Mutating a nanobody against a PhoP family regulator

The target is a bacterial PhoP family transcriptional regulator, possibly a single domain of it: MSLSPTEFTLLRYFVINAGTVLSKPKILDHVWRYDFGGDVNVVESYVSYLRRKIDTGEKRLLHTLRGVGYVLREPR

The starting binder is a nanobody, numbered straight along its chain rather than by an antibody scheme: QVQLVETGGGLVQPGGSLKLSCAASGSISRIYIMGWYRQAPGKQRELVATMFLNGLIASEDSVKGRFTISRDNAKNTVYLQMNSLKPEDTAVYYCNALIRTSPGSEYWGQGTQVTVSS

Here is the predicted structure of the unmutated complex.
């Protein structure tokens, strides 16, 4: 199984900021840069793609905080 | 404190093969991401191949099918099998690891030179 370059950039960003909630605009700016001209919906799509690849076991790593953003954290 | 040590670089002819190894040592909890970047003279460091703890792989398109990344979790070691080497693969290859000790815990090796020339 493989990660696309965009999926890896997103995963790396979450891992570096593990435990910190990242907003959709912050993720968009970091992963796609403003020269992408994109809409935060691309963030939702790629978080979904990434979640399907990394949250395949019993332990969920990637969590949604509705209205706030996303966070990567290990279960206790 | 974590140290990454790369081995396996060298001089090889076009079409040849090399296998790089990177062993992590020190106070190691969990390695989220471990892999390889490279930097050619006058260029920016670029991703070659990397592996997430569940085995997911990201790699640069130019090396797909030629380079294979693997991990030995018992040894905290990542390998890069490089086949069908081309002169444009000439670079210093750096091991990189992101480790669970705290947010932003990123480590780099000192690098190993790979030179592909006839």

Every structure and every effect on binding here is computed, not measured, and rests on how a model judges the interface.

Round 1. Is Y32->L harmful or helpful? Y32, in the binder's CDR1, rests against target V15 and E74 and hydrogen-bonds to E74. The prediction is harmful: the model no longer places the binder with confidence, and the starting design remains the baseline. Leucine lacks tyrosine's reach and hydroxyl, and this particular design may have too little grip elsewhere to spare them.

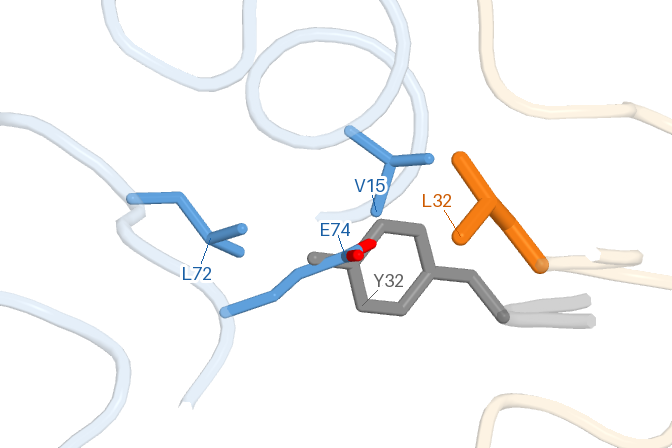
Y32->L beside target V15, L72 and E74, with the old side chain in gray, the new one in orange and target residues in blue. The close-ups each come from a single predicted structure, whose polar contacts are dashed; the text counts only contacts that most of the models share.

Round 2. Does Y32->K/T50->M strengthen binding? Binder Y32 meets target V15 and E74, while T50, in CDR2, touches target F8. No, predicted binding gets much weaker, and the pair is dropped. No reliable pose emerges. Lysine may suit the nonpolar V15 poorly, or methionine may crowd F8, but the two effects cannot be separated.

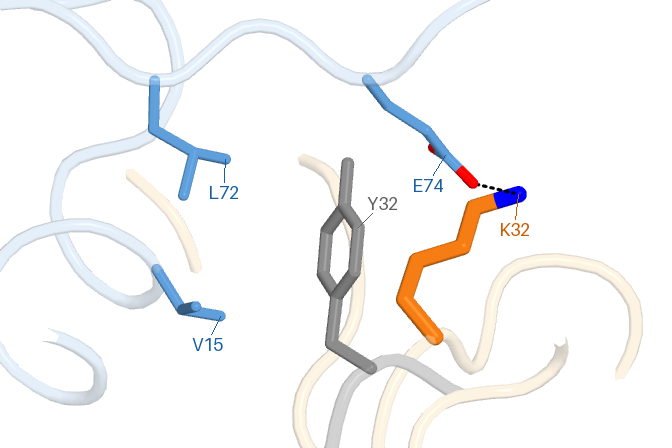
Y32->K with target V15, L72 and E74.

Round 3. Any binding penalty from L53->F/L56->V? In the binder's CDR2, L53 has no lasting contact, whereas L56 lies against target M1, L3, K53 and I54. None is predicted; it's a bonus, and this becomes the baseline. Binder F53 now reaches target L61, and the shorter V56 keeps only L3. The ring's new hydrophobic contact is a plausible source of the gain, though this round alone cannot apportion credit.

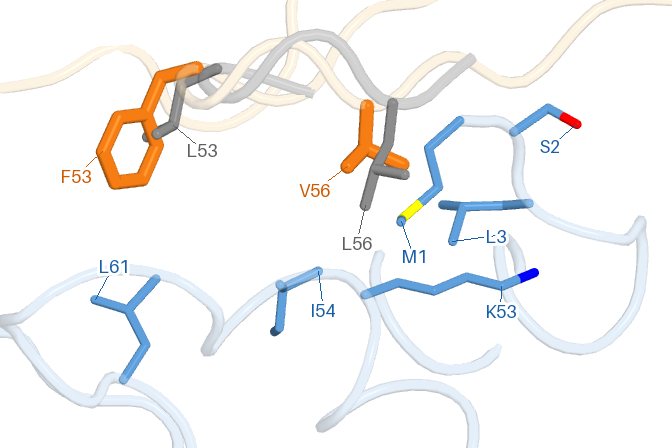
L53->F/L56->V with target M1, L3, K53, I54 and L61.

Round 4. Is F52->V/L98->E harmful or helpful? Binder F52, in CDR2, nestles among target L11, I54 and L61, and L98, in CDR3, covers target R12, V15 and I16. Very harmful, the model suggests, so the baseline stands. The binder's position becomes uncertain. Valine probably underfills the space the ring occupied, and glutamate, although it could pair with R12, brings a charge to two nonpolar neighbours. Either could be responsible.

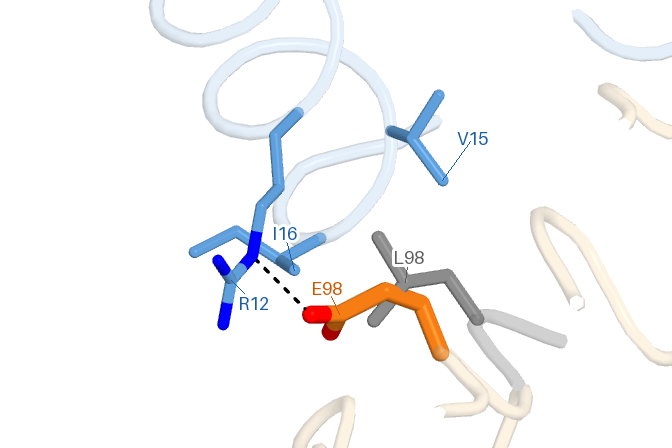
L98->E with target R12, V15 and I16.

Round 5. Does S105->T strengthen binding? S105 sits in the binder's CDR3 without a steady hold on the target. No, predicted binding stays about the same, and serine is retained. Threonine finds no lasting partner either, so its extra methyl group presumably has nothing to bury against.

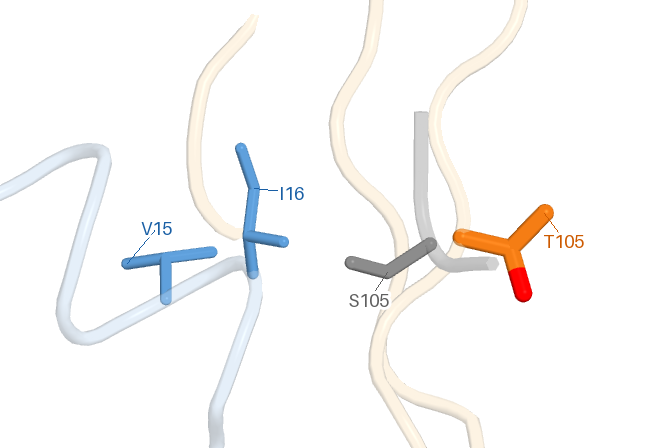
S105->T with target V15 and I16.

Round 6. Any binding penalty from I57->V? Binder I57, in CDR2, forms backbone-to-backbone hydrogen bonds with target M1 and L3. None is predicted, and no bonus either, so the baseline keeps I57. Valine makes the same bonds. That is probably why trimming the side chain matters so little: the main chain does the work, and both residues are beta-branched and comfortable in an extended strand.

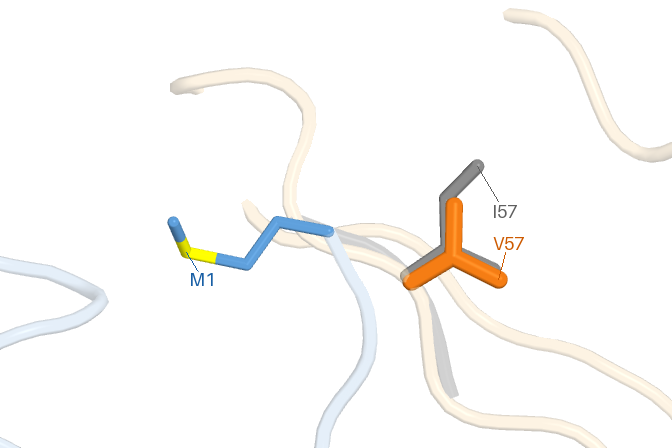
I57->V with target M1.

Round 7. Is L98->F harmful or helpful? Binder L98 lies across R12, V15 and I16 on a target helix. Harmful, according to the prediction, and leucine stays. Phenylalanine touches the same residues, but contacts change around it. Binder F52 picks up target V15, V56 picks up I54 and A58 picks up L3, while binder I33 loses target L11. The bulkier ring may disturb the fit along the helix, though the contacts alone do not settle this.

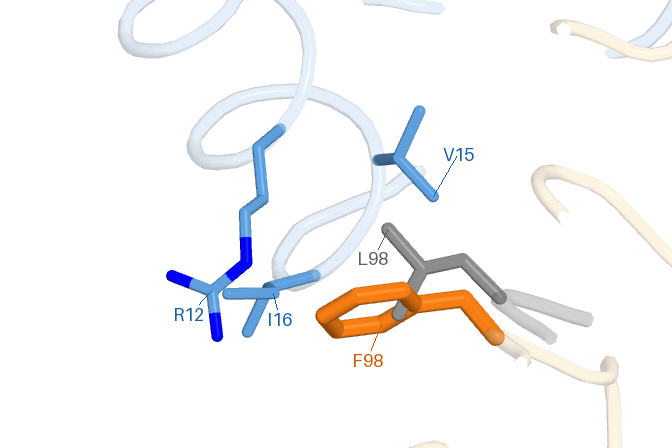
L98->F with target R12, V15 and I16.

Round 8. Does Y32->V/I33->E strengthen binding? In the baseline's CDR1, Y32 touches target V15, L72 and E74, with a hydrogen bond to E74, and I33 sits against target F8, L11 and V15. No, binding is predicted to weaken, and neither mutation is kept. V32 holds only V15, and E33 trades the hydrophobic patch for a salt bridge with target R12. The pose moves: binder F52 leaves target I54 and L61 for L3, F8 and R12, and binder L98 loses V15. The new charge pair apparently cannot repay the lost packing.

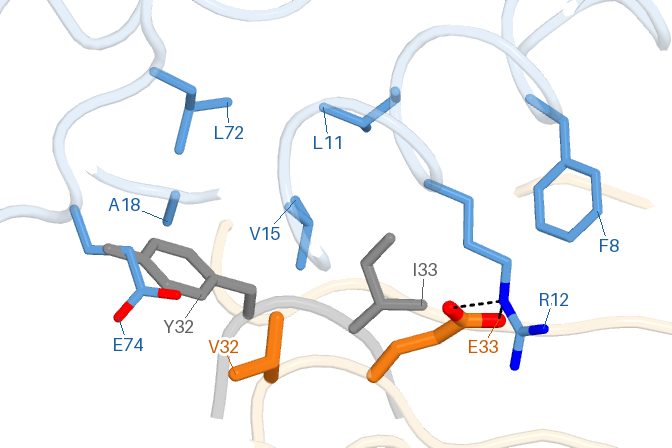
Y32->V/I33->E with target F8, L11, R12, V15, L72 and E74.

Round 9. Any binding penalty from S102->G/G104->V? Neither of these CDR3 residues of the binder has a stable contact with the target. None; the model predicts a bonus, and the pair enters the baseline. G102 still has no steady partner, but V104 settles onto target V15 and I16, while binder L98 gives up I16. Covering more of this nonpolar surface is a likely benefit, although the glycine could also help the loop bend.

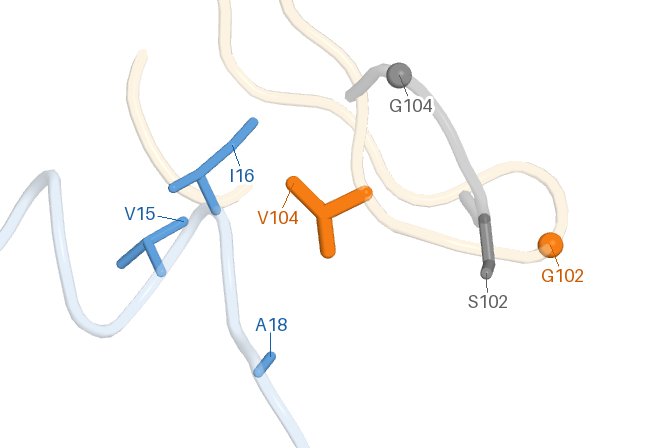
S102->G/G104->V with target V15, I16 and A18, the old binder laid onto the new pose.

Round 10. Is F52->M/V56->G harmful or helpful? Binder F52 contacts target L11, I54 and L61, and binder V56 leans on target L3. Harmful, by the model's estimate, so the baseline is unchanged. M52 lies against target L3, F8 and L11 instead, and G56 only grazes M1. Both mutations give up hydrophobic contacts that CDR2 had, and either loss could account for the decline.

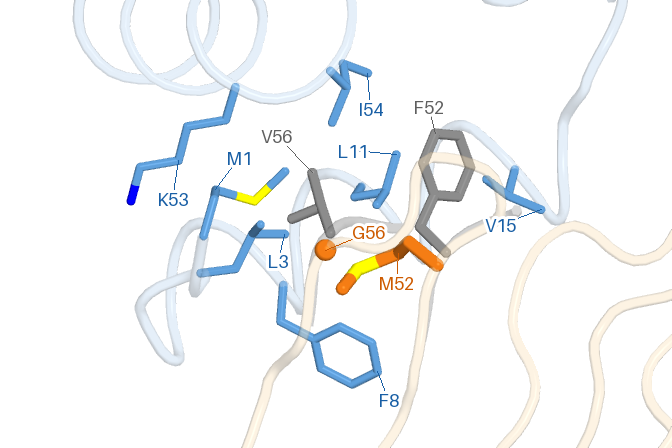
F52->M/V56->G with target M1, L3, F8, L11 and I54.

Round 11. Does F53->Y/V104->G strengthen binding? Binder F53 touches target L61, and binder V104 covers target V15 and I16. No, computed binding gets far weaker, and the pair is set aside. Y53 still meets L61, but G104 has no lasting contact, even as binder L98 regains I16. The missing valine is the more obvious suspect, though a cost from tyrosine's hydroxyl cannot be excluded.

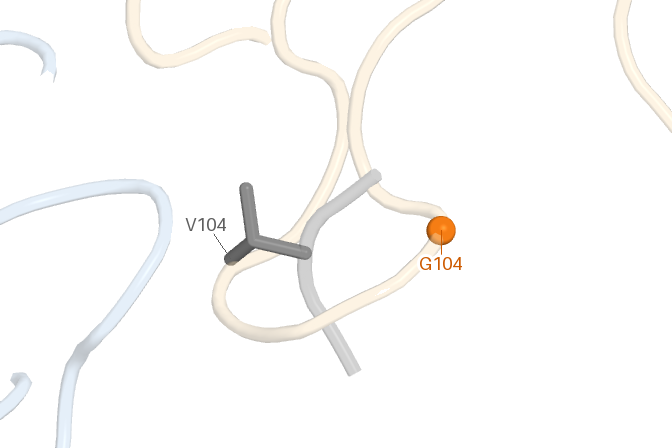
V104->G, the old binder laid onto the new pose, with no target residue near enough to be drawn.

Round 12. Any binding penalty from I33->Y/F52->Y? Binder I33 fits against target F8, L11 and V15, and binder F52 against target L11, I54 and L61. Yes, a large predicted penalty, and the baseline holds. The model cannot settle on a pose. The larger side chain at 33 may clash, and either hydroxyl could end up in nonpolar surroundings without a partner.

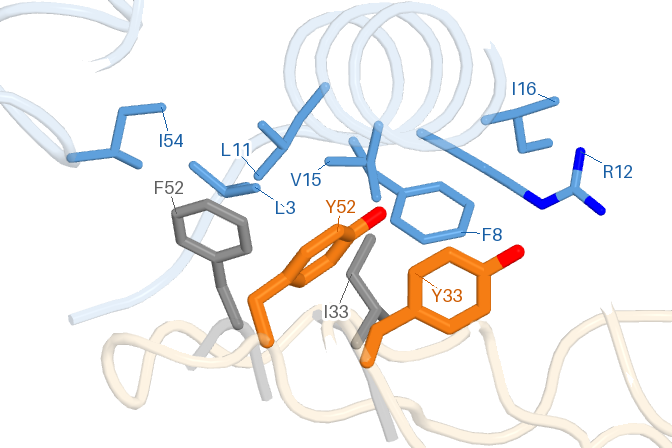
I33->Y/F52->Y with target F8, L11, V15 and I54.

Round 13. Is N96->L/E106->A harmful or helpful? In the binder's CDR3, N96 just brushes target R12, and E106 forms a salt bridge with it. Strongly harmful in the prediction, so both original residues stay. There is no dependable pose to inspect. Alanine cannot balance the arginine's charge, which may explain the result, but leucine at 96 could also upset the base of the loop.

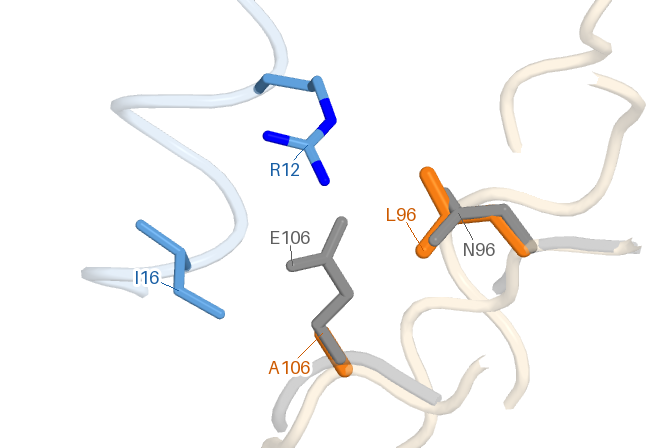
N96->L/E106->A with target R12 and I16, the variant laid onto the earlier design's pose.

Round 14. Does V56->L strengthen binding? Binder V56 touches target L3, and this mutation restores the starting residue. No, modelled binding stays about the same, and V56 remains. Leucine reaches target M1, L3, K53 and I54, and binder L98 regains target I16, yet the extra contacts bring no clear benefit. Since either residue serves here, F53 probably supplied the gain in round 3.

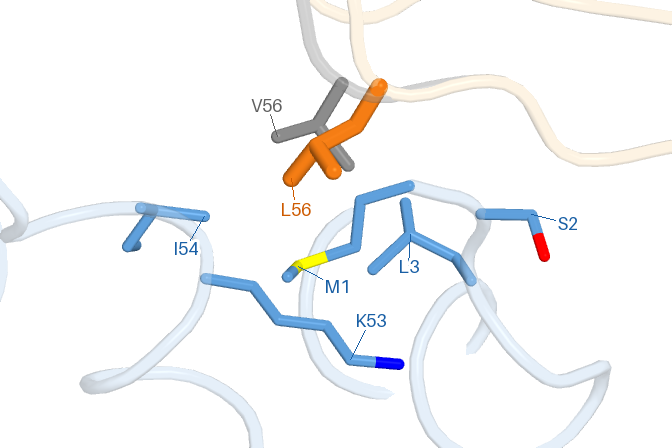
V56->L with target M1, L3, K53 and I54.

Round 15. Any binding penalty from Y32->L on the present baseline? Binder Y32 lies against target V15 and E74 and hydrogen-bonds to E74. None; this time it's a predicted bonus, and L32 joins the baseline. Leucine touches both residues without the hydrogen bond. Binder R30 exchanges its salt bridge with E74 for hydrogen bonds to the backbone of target P75 and R76, and binder F53 gains contact with E74. The contrast with round 1 suggests that the intervening mutations, perhaps through F53 and V104, hold the binder well enough for this rearrangement to pay off.

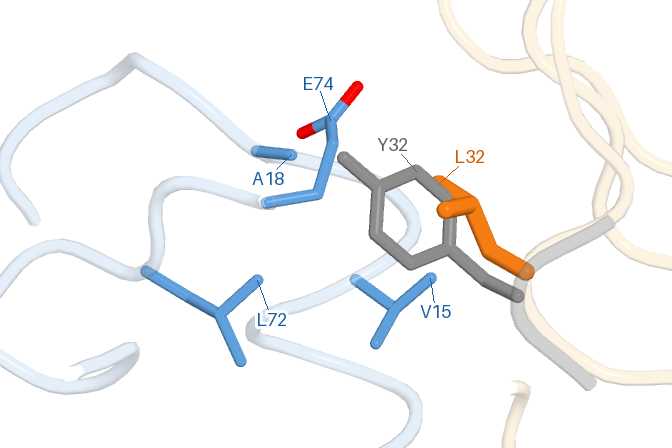
Y32->L with target V15, A18, L72 and E74.

Round 16. Is V104->G harmful or helpful on its own? Binder V104 sits over target V15 and I16. Very harmful, the model indicates, and valine stays. Glycine makes no steady contact. Binder R30 returns to its salt bridge with target E74 and loses its bond to R76, and binder L32 slips off E74. Target F8 passes from binder I33 to F52, while I33 picks up target R12. This single mutation shows that V104 matters, probably as an anchor for the pose, and supports its role in rounds 9 and 11.

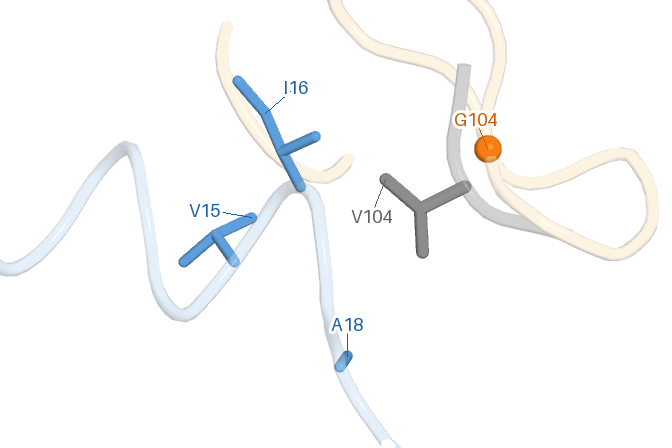
V104->G with target V15, I16 and A18.

The best design overall is the baseline from round 15, carrying Y32->L/L53->F/L56->V/S102->G/G104->V. It has a confidently modelled interface and is predicted to bind far better than the start.

Its sequence is: QVQLVETGGGLVQPGGSLKLSCAASGSISRILIMGWYRQAPGKQRELVATMFFNGVIASEDSVKGRFTISRDNAKNTVYLQMNSLKPEDTAVYYCNALIRTGPVSEYWGQGTQVTVSS

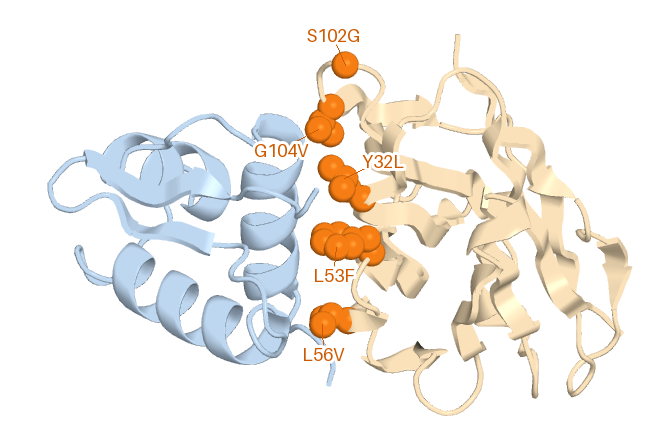
The final complex, with the target in pale blue, the binder in pale orange and side chains that differ from the start as orange spheres.

The predictions favor a binder that covers the target's helical face at F8, L11, V15 and I16 with well-fitted nonpolar side chains. Binder I33 sits centrally, L47, T50 and A58 surround target F8, and L98 and V104 cover V15 and I16. V104 has the clearest individual support. Phenylalanines suit binder positions 52 and 53, the first among target L11, V15, I54 and L61, the second against L61, E74 and P75. Binder position 56 accepts valine or leucine, and leucine is preferred at 32 only in the later background.

Polar contacts frame this patch. Binder E106 pairs with target R12 and, in the final model, binder R100 pairs with target E74. Binder R30 bonds to the target's backbone at P75 and R76, N54 to the backbone at I54, and the main chain of I57 to that of L3.

The predictions argue against glycine at binder position 104 and phenylalanine at 98. With less certainty, because the mutations came in pairs, they also disfavor charges at 32, 33 or 98, tyrosine at 33, replacing F52, stripping the side chain from 56 and removing the acidic partner of target R12.